# A nanobody against a DNA polymerase III alpha C-terminal domain protein

The surface covered by this nanobody (VHH) comprised a helix, neighbouring strands and the loops beside them, with hydrophobic side chains bordered by polar and charged ones. The target was a DNA polymerase III subunit alpha C-terminal domain-containing protein from unclassified Candidatus Omnitrophota, and the sequence may represent a single domain. All structures and binding outcomes described here came from computational prediction, not from measurement.

Target sequence: MDEVQSRFTRAISIDLQTAGLEIDTLKQIQQILVNHRGKTPVYINFRDHQGKAAVINSGDRFRVVASDTLMLELEKIAGENSVKIT

Starting nanobody: QVQLQESGGGLVQAGGSLRLSCVASGRIDSGNIDVWFRQAPGKERKFVAAILGELTIYAESVKGRFTISRDNAKNTVHLQMNSLKPEDTAVYYCHSFDFFTFEDYWGKGTQVTVSS

Modelled complex:
Amino acid sequence: MDEVQSRFTRAISIDLQTAGLEIDTLKQIQQILVNHRGKTPVYINFRDHQGKAAVINSGDRFRVVASDTLMLELEKIAGENSVKIT
Amino acid sequence: QVQLQESGGGLVQAGGSLRLSCVASGRIDSGNIDVWFRQAPGKERKFVAAILGELTIYAESVKGRFTISRDNAKNTVHLQMNSLKPEDTAVYYCHSFDFFTFEDYWGKGTQVTVSS
């Protein structure tokens, strides 16, 4: 994680493929996020292999600390390179 | 406050079909994930299918036989169940899940019984 990018982070984006996705995976992601509350909003991007997509955005309702620890915890569940910062 | 009401359960022979409905009343956020679960006697509640927008997700055990859909105008989620097996016998619950508020809404369940 680039320290300069972390300083200017406006959101965390989590990319999830719908193939093989289970509701328990979503619950696990929720638990990770709740343990890292902070100031950065979260986007979750769902995609299928036909290119259809849906996005949910936490807005002001829920925010996290955009840390390397959070990114690593999320990637363990959501997959390698699934988590990005903006 | 959201209240969910299932309907469409019943007794059906193996190979038959049923269509379940779940009507939501009250406030519904557009970003909710709507889910069907089922619970057989003495077993844990298990995931069946989910819908978010145009995206659908199915448990492997029902893929190809069950279809989840949503009628946004009526705040209703449906589960079309075809090629039913005795193993599909369970109470079916609808569930609406707001990812960021941690609020879970559950229906009271509708019994589906598939006889051989």

Residues are numbered sequentially along each chain, without an antibody numbering scheme. Initially, the binder's CDR3 lay across the target helix and adjacent strands, CDR2 covered the region around target Phe46 and Ala54, and framework residues met target Ile23. Each candidate carried one change and was compared with the template, the best design up to that point.

## The tip of CDR3

The first candidate carried T101D, at a binder threonine that only grazed target Arg61. The modelled interface was essentially unchanged, and the template was retained. The aspartate also just brushed Arg61, although binder Ile33 gained contact with target Ile56. An opposite charge nearby was evidently not enough to produce a salt bridge.

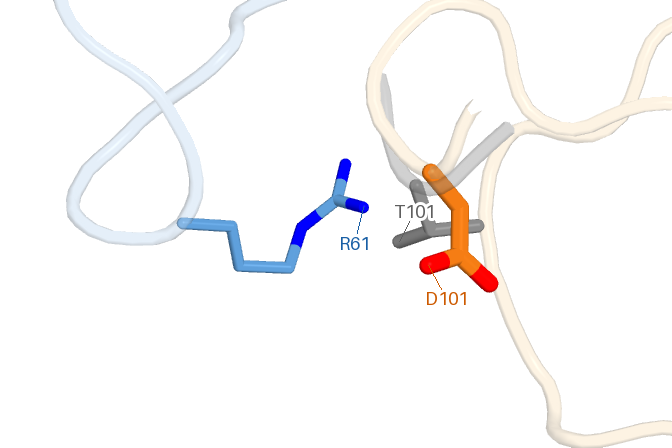
T101D beside target Arg61, with the old side chain in gray, the new one in orange and target residues in blue. In every panel, a dashed line is a polar contact in that particular model; the text goes by what most predictions agree on, which may be fewer bonds.

F99Y added a hydroxyl to binder Phe99, which sat among target Leu26, Ile29, Gln30, Leu33, Ile44 and Ile56 and made a backbone hydrogen bond to Gln30. This candidate was a far poorer predicted binder. It could not be placed reliably on the target. In so hydrophobic a pocket, the hydroxyl probably lacked either room or a hydrogen-bonding partner.

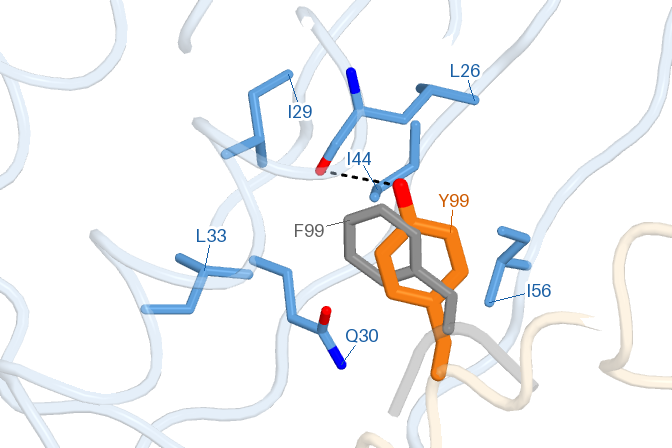
F99Y with target Leu26, Ile29, Gln30, Leu33, Ile44 and Ile56.

The adjacent binder residue, Phe100, lay against target Val42, Ile44, Ile56, Asn57, Ser58 and Phe62. With F100L, the modelled interface deteriorated. Leucine kept only Ile56 and Ser58, which suggested that a smaller hydrophobic side chain could not reach the deeper, nonpolar part of the site.

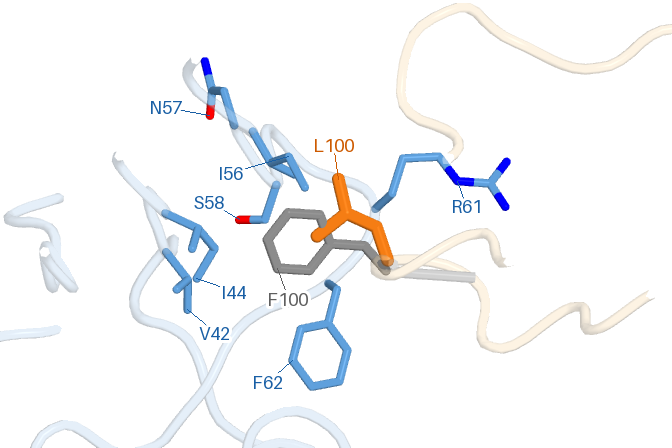
F100L with target Val42, Ile44, Ile56, Asn57, Ser58, Arg61 and Phe62.

## The strands and the helix face

In CDR2, L55V shortened a leucine that touched target Thr18, Phe46, Asp48, Lys52 and Ala54. Predicted binding stayed about level, and the change was not adopted. Valine retained Thr18, Phe46 and Ala54 and met Ala53 in place of Asp48 and Lys52. Elsewhere, binder Phe37 lost target Ile23, and binder Asp104 lost its salt bridge to target Lys27. This patch appeared to accept either aliphatic side chain.

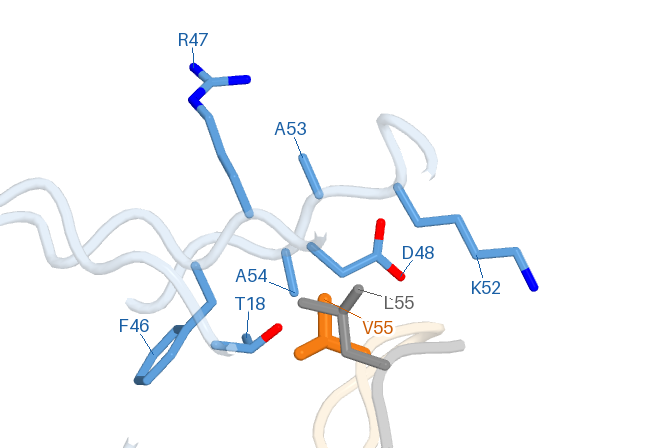
L55V with target Thr18, Phe46, Arg47, Asp48, Lys52, Ala53 and Ala54.

F97V removed a CDR3 ring that rested on Lys27 and Gln30 of the target helix. The change was expected to hurt binding. No dependable binding arrangement emerged, so the cause was uncertain, but valine may have been too short to brace the loop against the helix.

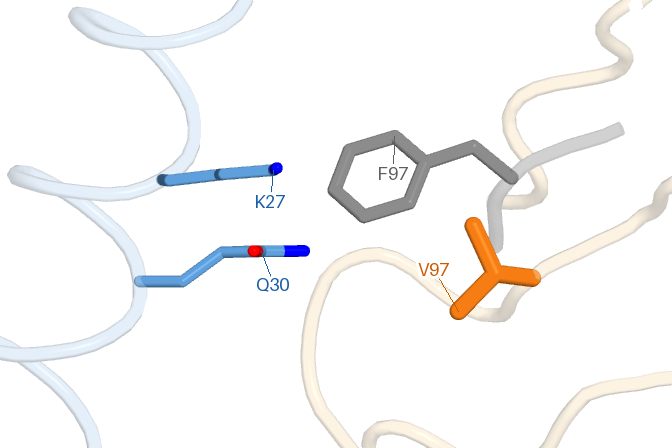
F97V with target Lys27 and Gln30.

F102W enlarged binder Phe102, which contacted target Gln30, Val34 and Phe62. The modelled interface improved greatly, and this candidate became the template. Tryptophan lay along the helix, against Leu26, Lys27 and Gln30. Binder Phe100 gained contact with target Leu33 and a backbone hydrogen bond to Gln30, while binder Thr101 settled against Arg61. In exchange, binder Phe99 lost its hydrogen bond to Gln30, and Phe97 and Asp104 both lost their interactions with target Lys27. The broad indole probably covered the leucine and the aliphatic parts of the lysine and glutamine well enough to outweigh these losses.

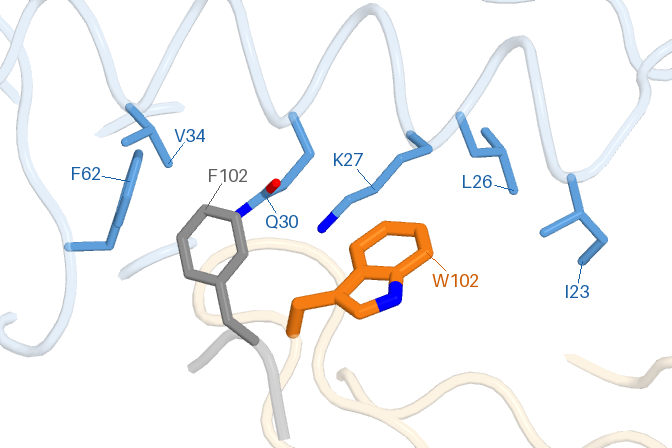
F102W with target Ile23, Leu26, Lys27, Gln30, Val34 and Phe62.

## CDR3 from base to tip

D104F replaced binder Asp104, which by then had no persistent partner on the target. The result was a much poorer predicted binder. Phenylalanine found no partner either, while binder Phe100 lost Leu33 and its hydrogen bond to Gln30, and Thr101 lost its packing against Arg61. The effect seemed indirect, perhaps arising from an altered CDR3 conformation.

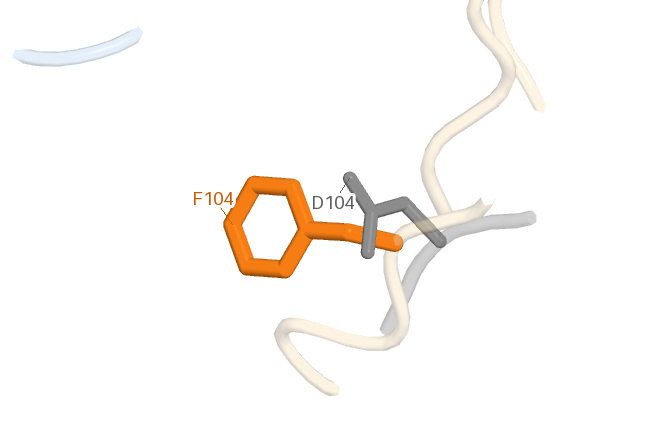
D104F, with no target residue near enough to be drawn.

F100G removed the side chain of binder Phe100, which now reached target Leu33 as well as its original site and hydrogen-bonded through its backbone to Gln30. The modelled interface deteriorated sharply. Glycine merely skimmed Arg61, and the nanobody moved on the target. Binder Asp98 lost its salt bridge to Arg61, and Phe99 lost Ile29 and Gln30. New contacts from binder Ile33, His95 and Phe97 to target Phe46, Ile23 and Leu26, respectively, did not compensate. The ring had apparently helped hold the whole loop in place.

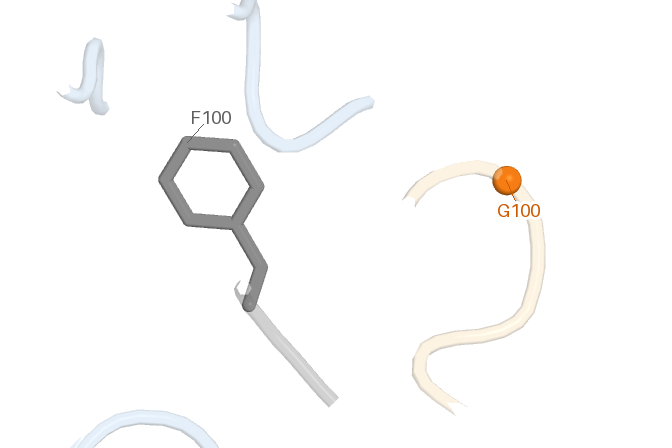
F100G, with the previous binder superimposed on the new pose and no target residue near enough to be drawn.

F100S put a small polar residue into the same site, between target Ile44, Ile56 and Phe62. It too was expected to hurt binding severely. Serine made no lasting contact, and the gains and losses elsewhere matched those seen with glycine. Since serine is less flexible than glycine, the shared problem was more likely the missing hydrophobic bulk than a loosened backbone.

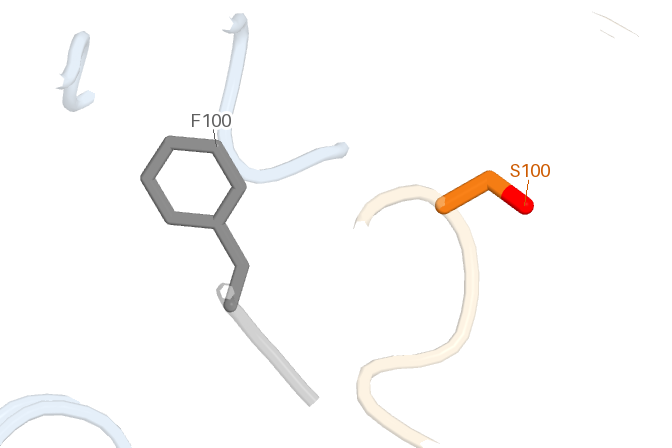
F100S, with the previous binder overlaid on the new pose and no target residue within drawing range.

## CDR1 and the surroundings of target Ile56

G31Q added a side chain in CDR1, where glycine had made only glancing contact with target Ile56. The modelled interface improved, and the candidate became the template, now carrying both G31Q and F102W. Glutamine lay against Ile56 and hydrogen-bonded to target Asn57, including its backbone, although binder Phe100 lost Leu33. The side chain seemed well matched to this strand, with methylenes to cover the isoleucine and an amide for the polar groups beyond.

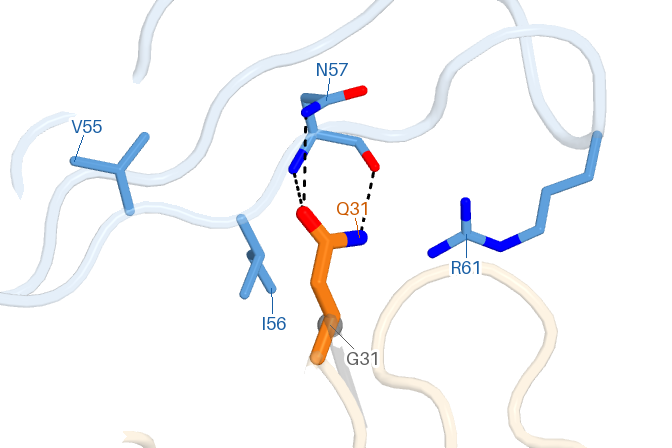
G31Q with target Val55, Ile56, Asn57 and Arg61.

Q31N shortened this link to target Ile56 and Asn57 by one methylene. The candidate was a poorer predicted binder. Asparagine still touched Ile56 but formed no hydrogen bond to Asn57. Binder Phe100 regained Leu33, while Thr101 lost Arg61. Because the amide was retained, the comparison pointed to reach as glutamine's advantage.

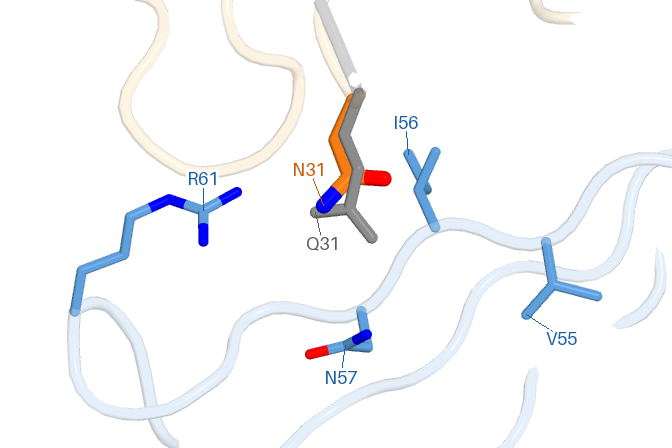
Q31N with target Val55, Ile56, Asn57 and Arg61.

F100G was then applied to the Gln31 template, in which binder Phe100 still occupied the site lined by target Val42, Ile44, Ile56 and Phe62. Once more, the modelled interface deteriorated steeply. Glycine only brushed Arg61, the Asp98 salt bridge disappeared, and binder Phe99 withdrew from Ile29 and Gln30. The added glutamine evidently could not stand in for the ring.

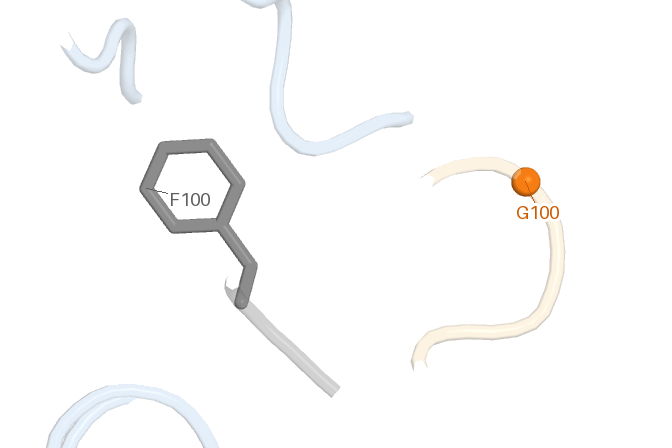
F100G in the Gln31 template, with the previous binder superimposed on the new pose and no target residue near enough to be drawn.

I33L exchanged one isomer for another at binder Ile33, which lightly touched target Leu26 and Phe46. Predicted binding became far poorer. Leucine made only faint contact with target Leu21, Ile23 and Leu26. Binder His95, Phe97 and Phe99 gained Ile23, Leu26 and Phe46, respectively, but Phe99 lost Ile29 and Gln30, and Asp98 lost Arg61. This resembled the rearrangement after removal of the Phe100 ring, suggesting that the shape of isoleucine helped position CDR3.

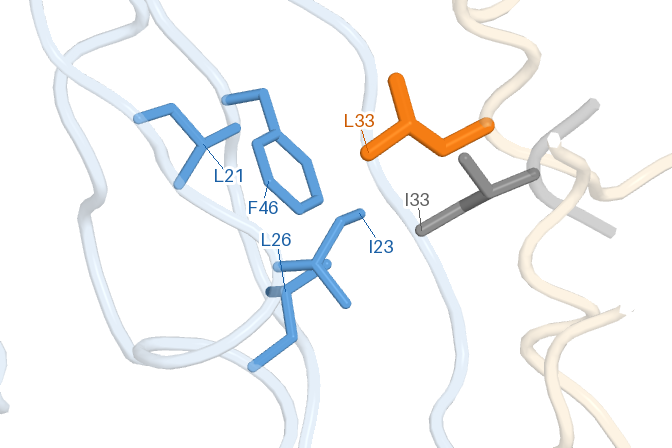
I33L with target Leu21, Ile23, Leu26 and Phe46.

## The rim and the central pocket

F97V was revisited in this template, where binder Phe97 rested on target Ile23. The modelled interface deteriorated. Valine had no consistent target contact, in keeping with the earlier inference that it was too short to reach the helix.

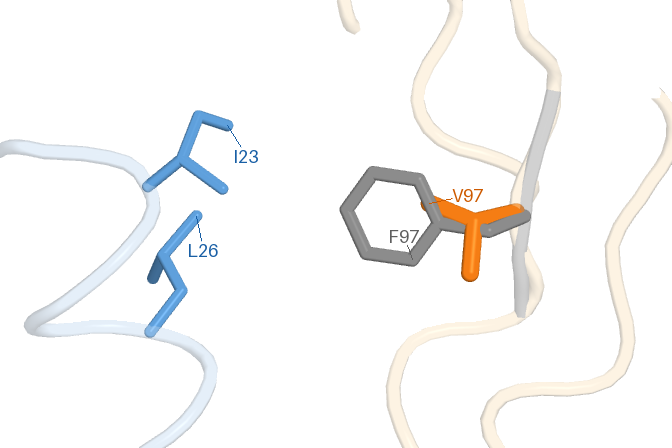
F97V with target Ile23 and Leu26.

G53K introduced a long, charged side chain at a CDR2 glycine that had no regular contact with the target. The change was expected to hurt. Lysine met target Ala54 and Ile56 and hydrogen-bonded to the backbone of Val55, but the nanobody was repositioned. Binder Gln31, Glu54 and His95 gained interactions with target Asn57, Lys52 and Ile23, respectively, whereas Leu55 lost Asp48, Phe99 lost Ile29, and Asp98 lost its salt bridge. Accommodating the lysine probably cost more than its contacts returned.

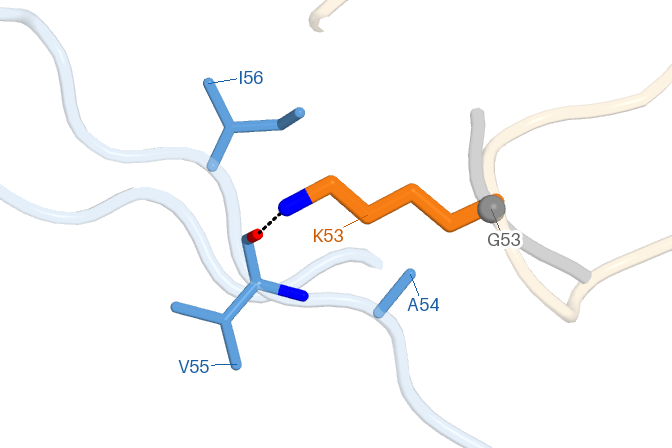
G53K with target Ala54, Val55 and Ile56.

F99L substituted an aliphatic side chain for binder Phe99, still enclosed by target Leu26, Ile29, Gln30, Leu33, Ile44 and Ile56. A much poorer predicted binder resulted. Leucine retained only Ile56 and lost the helix side of the pocket. Hydrophobicity alone appeared insufficient without the length and flat shape of the ring.

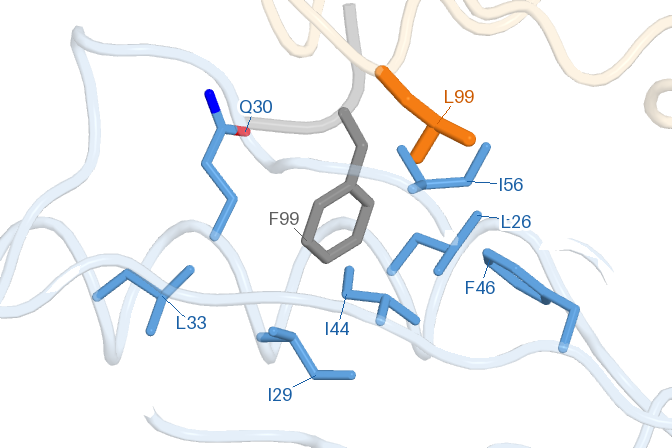
F99L with target Leu26, Ile29, Gln30, Leu33, Ile44, Phe46 and Ile56.

D104F was also repeated in the Gln31 template, where binder Asp104 remained without a stable target partner. The modelled interface deteriorated, though less than before. Phenylalanine again did not engage the target, and the contacts offered no explanation for the decline.

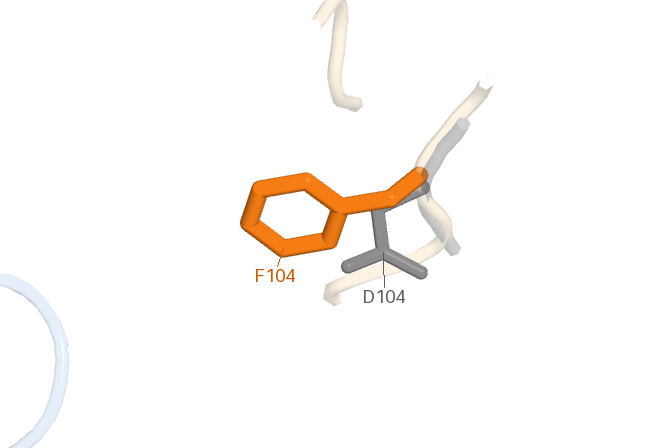
D104F in the Gln31 template, with no target residue close enough to be shown.

F99S placed a small hydroxyl-bearing residue where binder Phe99 bridged the target helix to Ile44 and Ile56. This was expected to hurt binding greatly. No credible placement on the target was obtained. Serine presumably left the pocket unfilled while bringing a polar group into nonpolar surroundings.

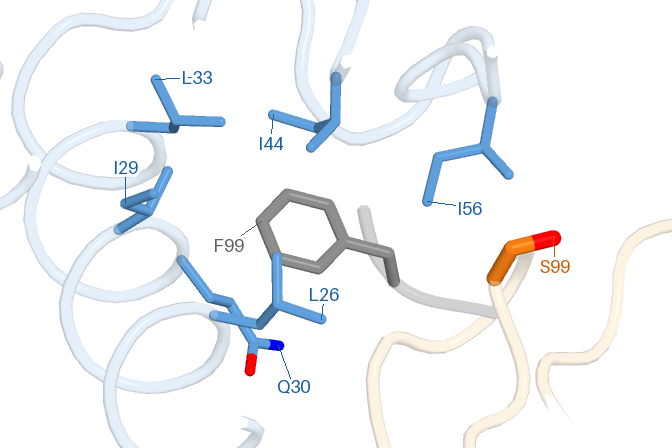
F99S with target Leu26, Ile29, Gln30, Leu33, Ile44 and Ile56.

## The complex as a whole

The best design carried G31Q and F102W. It was a far better predicted binder than the starting nanobody, and its interface was modelled with confidence.

Final nanobody: QVQLQESGGGLVQAGGSLRLSCVASGRIDSQNIDVWFRQAPGKERKFVAAILGELTIYAESVKGRFTISRDNAKNTVHLQMNSLKPEDTAVYYCHSFDFFTWEDYWGKGTQVTVSS

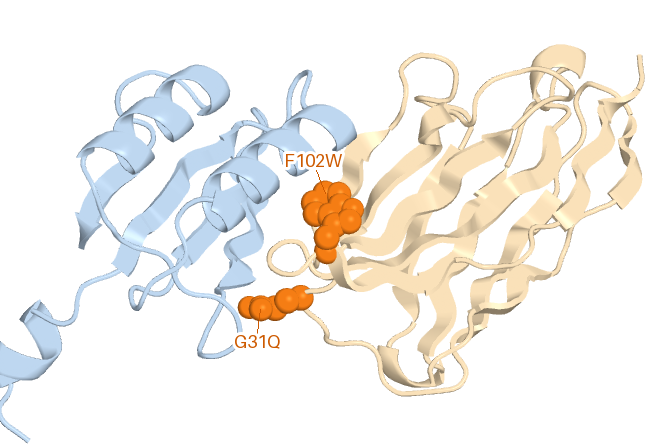
The final complex, with the target in pale blue, the binder in pale orange and the side chains that differ from the start as orange spheres.

The predictions favored an aromatic CDR3 core, with binder Phe99 between the target helix and Ile44 and Ile56, and Phe100 against Val42, Ile44, Ile56 and Phe62. Smaller residues were disfavored at both positions, as was tyrosine at 99. Along the helix, they favored tryptophan at binder position 102, covering Leu26, Lys27 and Gln30, and phenylalanine over valine at 97.

At the rim, the predictions favored glutamine at binder position 31, long enough to hydrogen-bond to target Asn57. Binder Leu52, Leu55 and Ile57 supplied aliphatic contacts around target Phe46, Ala54 and Thr18, with valine tolerated at 55 in the starting design. The salt bridge from binder Asp98 to target Arg61 was absent from several poorer predicted binders, although its own contribution was never isolated, and a further acid at 101 brought no predicted gain.

Residues with little direct contact were not necessarily free to vary: the predictions favored keeping binder Ile33, Gly53 and Asp104 over leucine, lysine and phenylalanine, respectively. Above all, they disfavored changes that unseated the CDR3 rings, even when new contacts appeared elsewhere.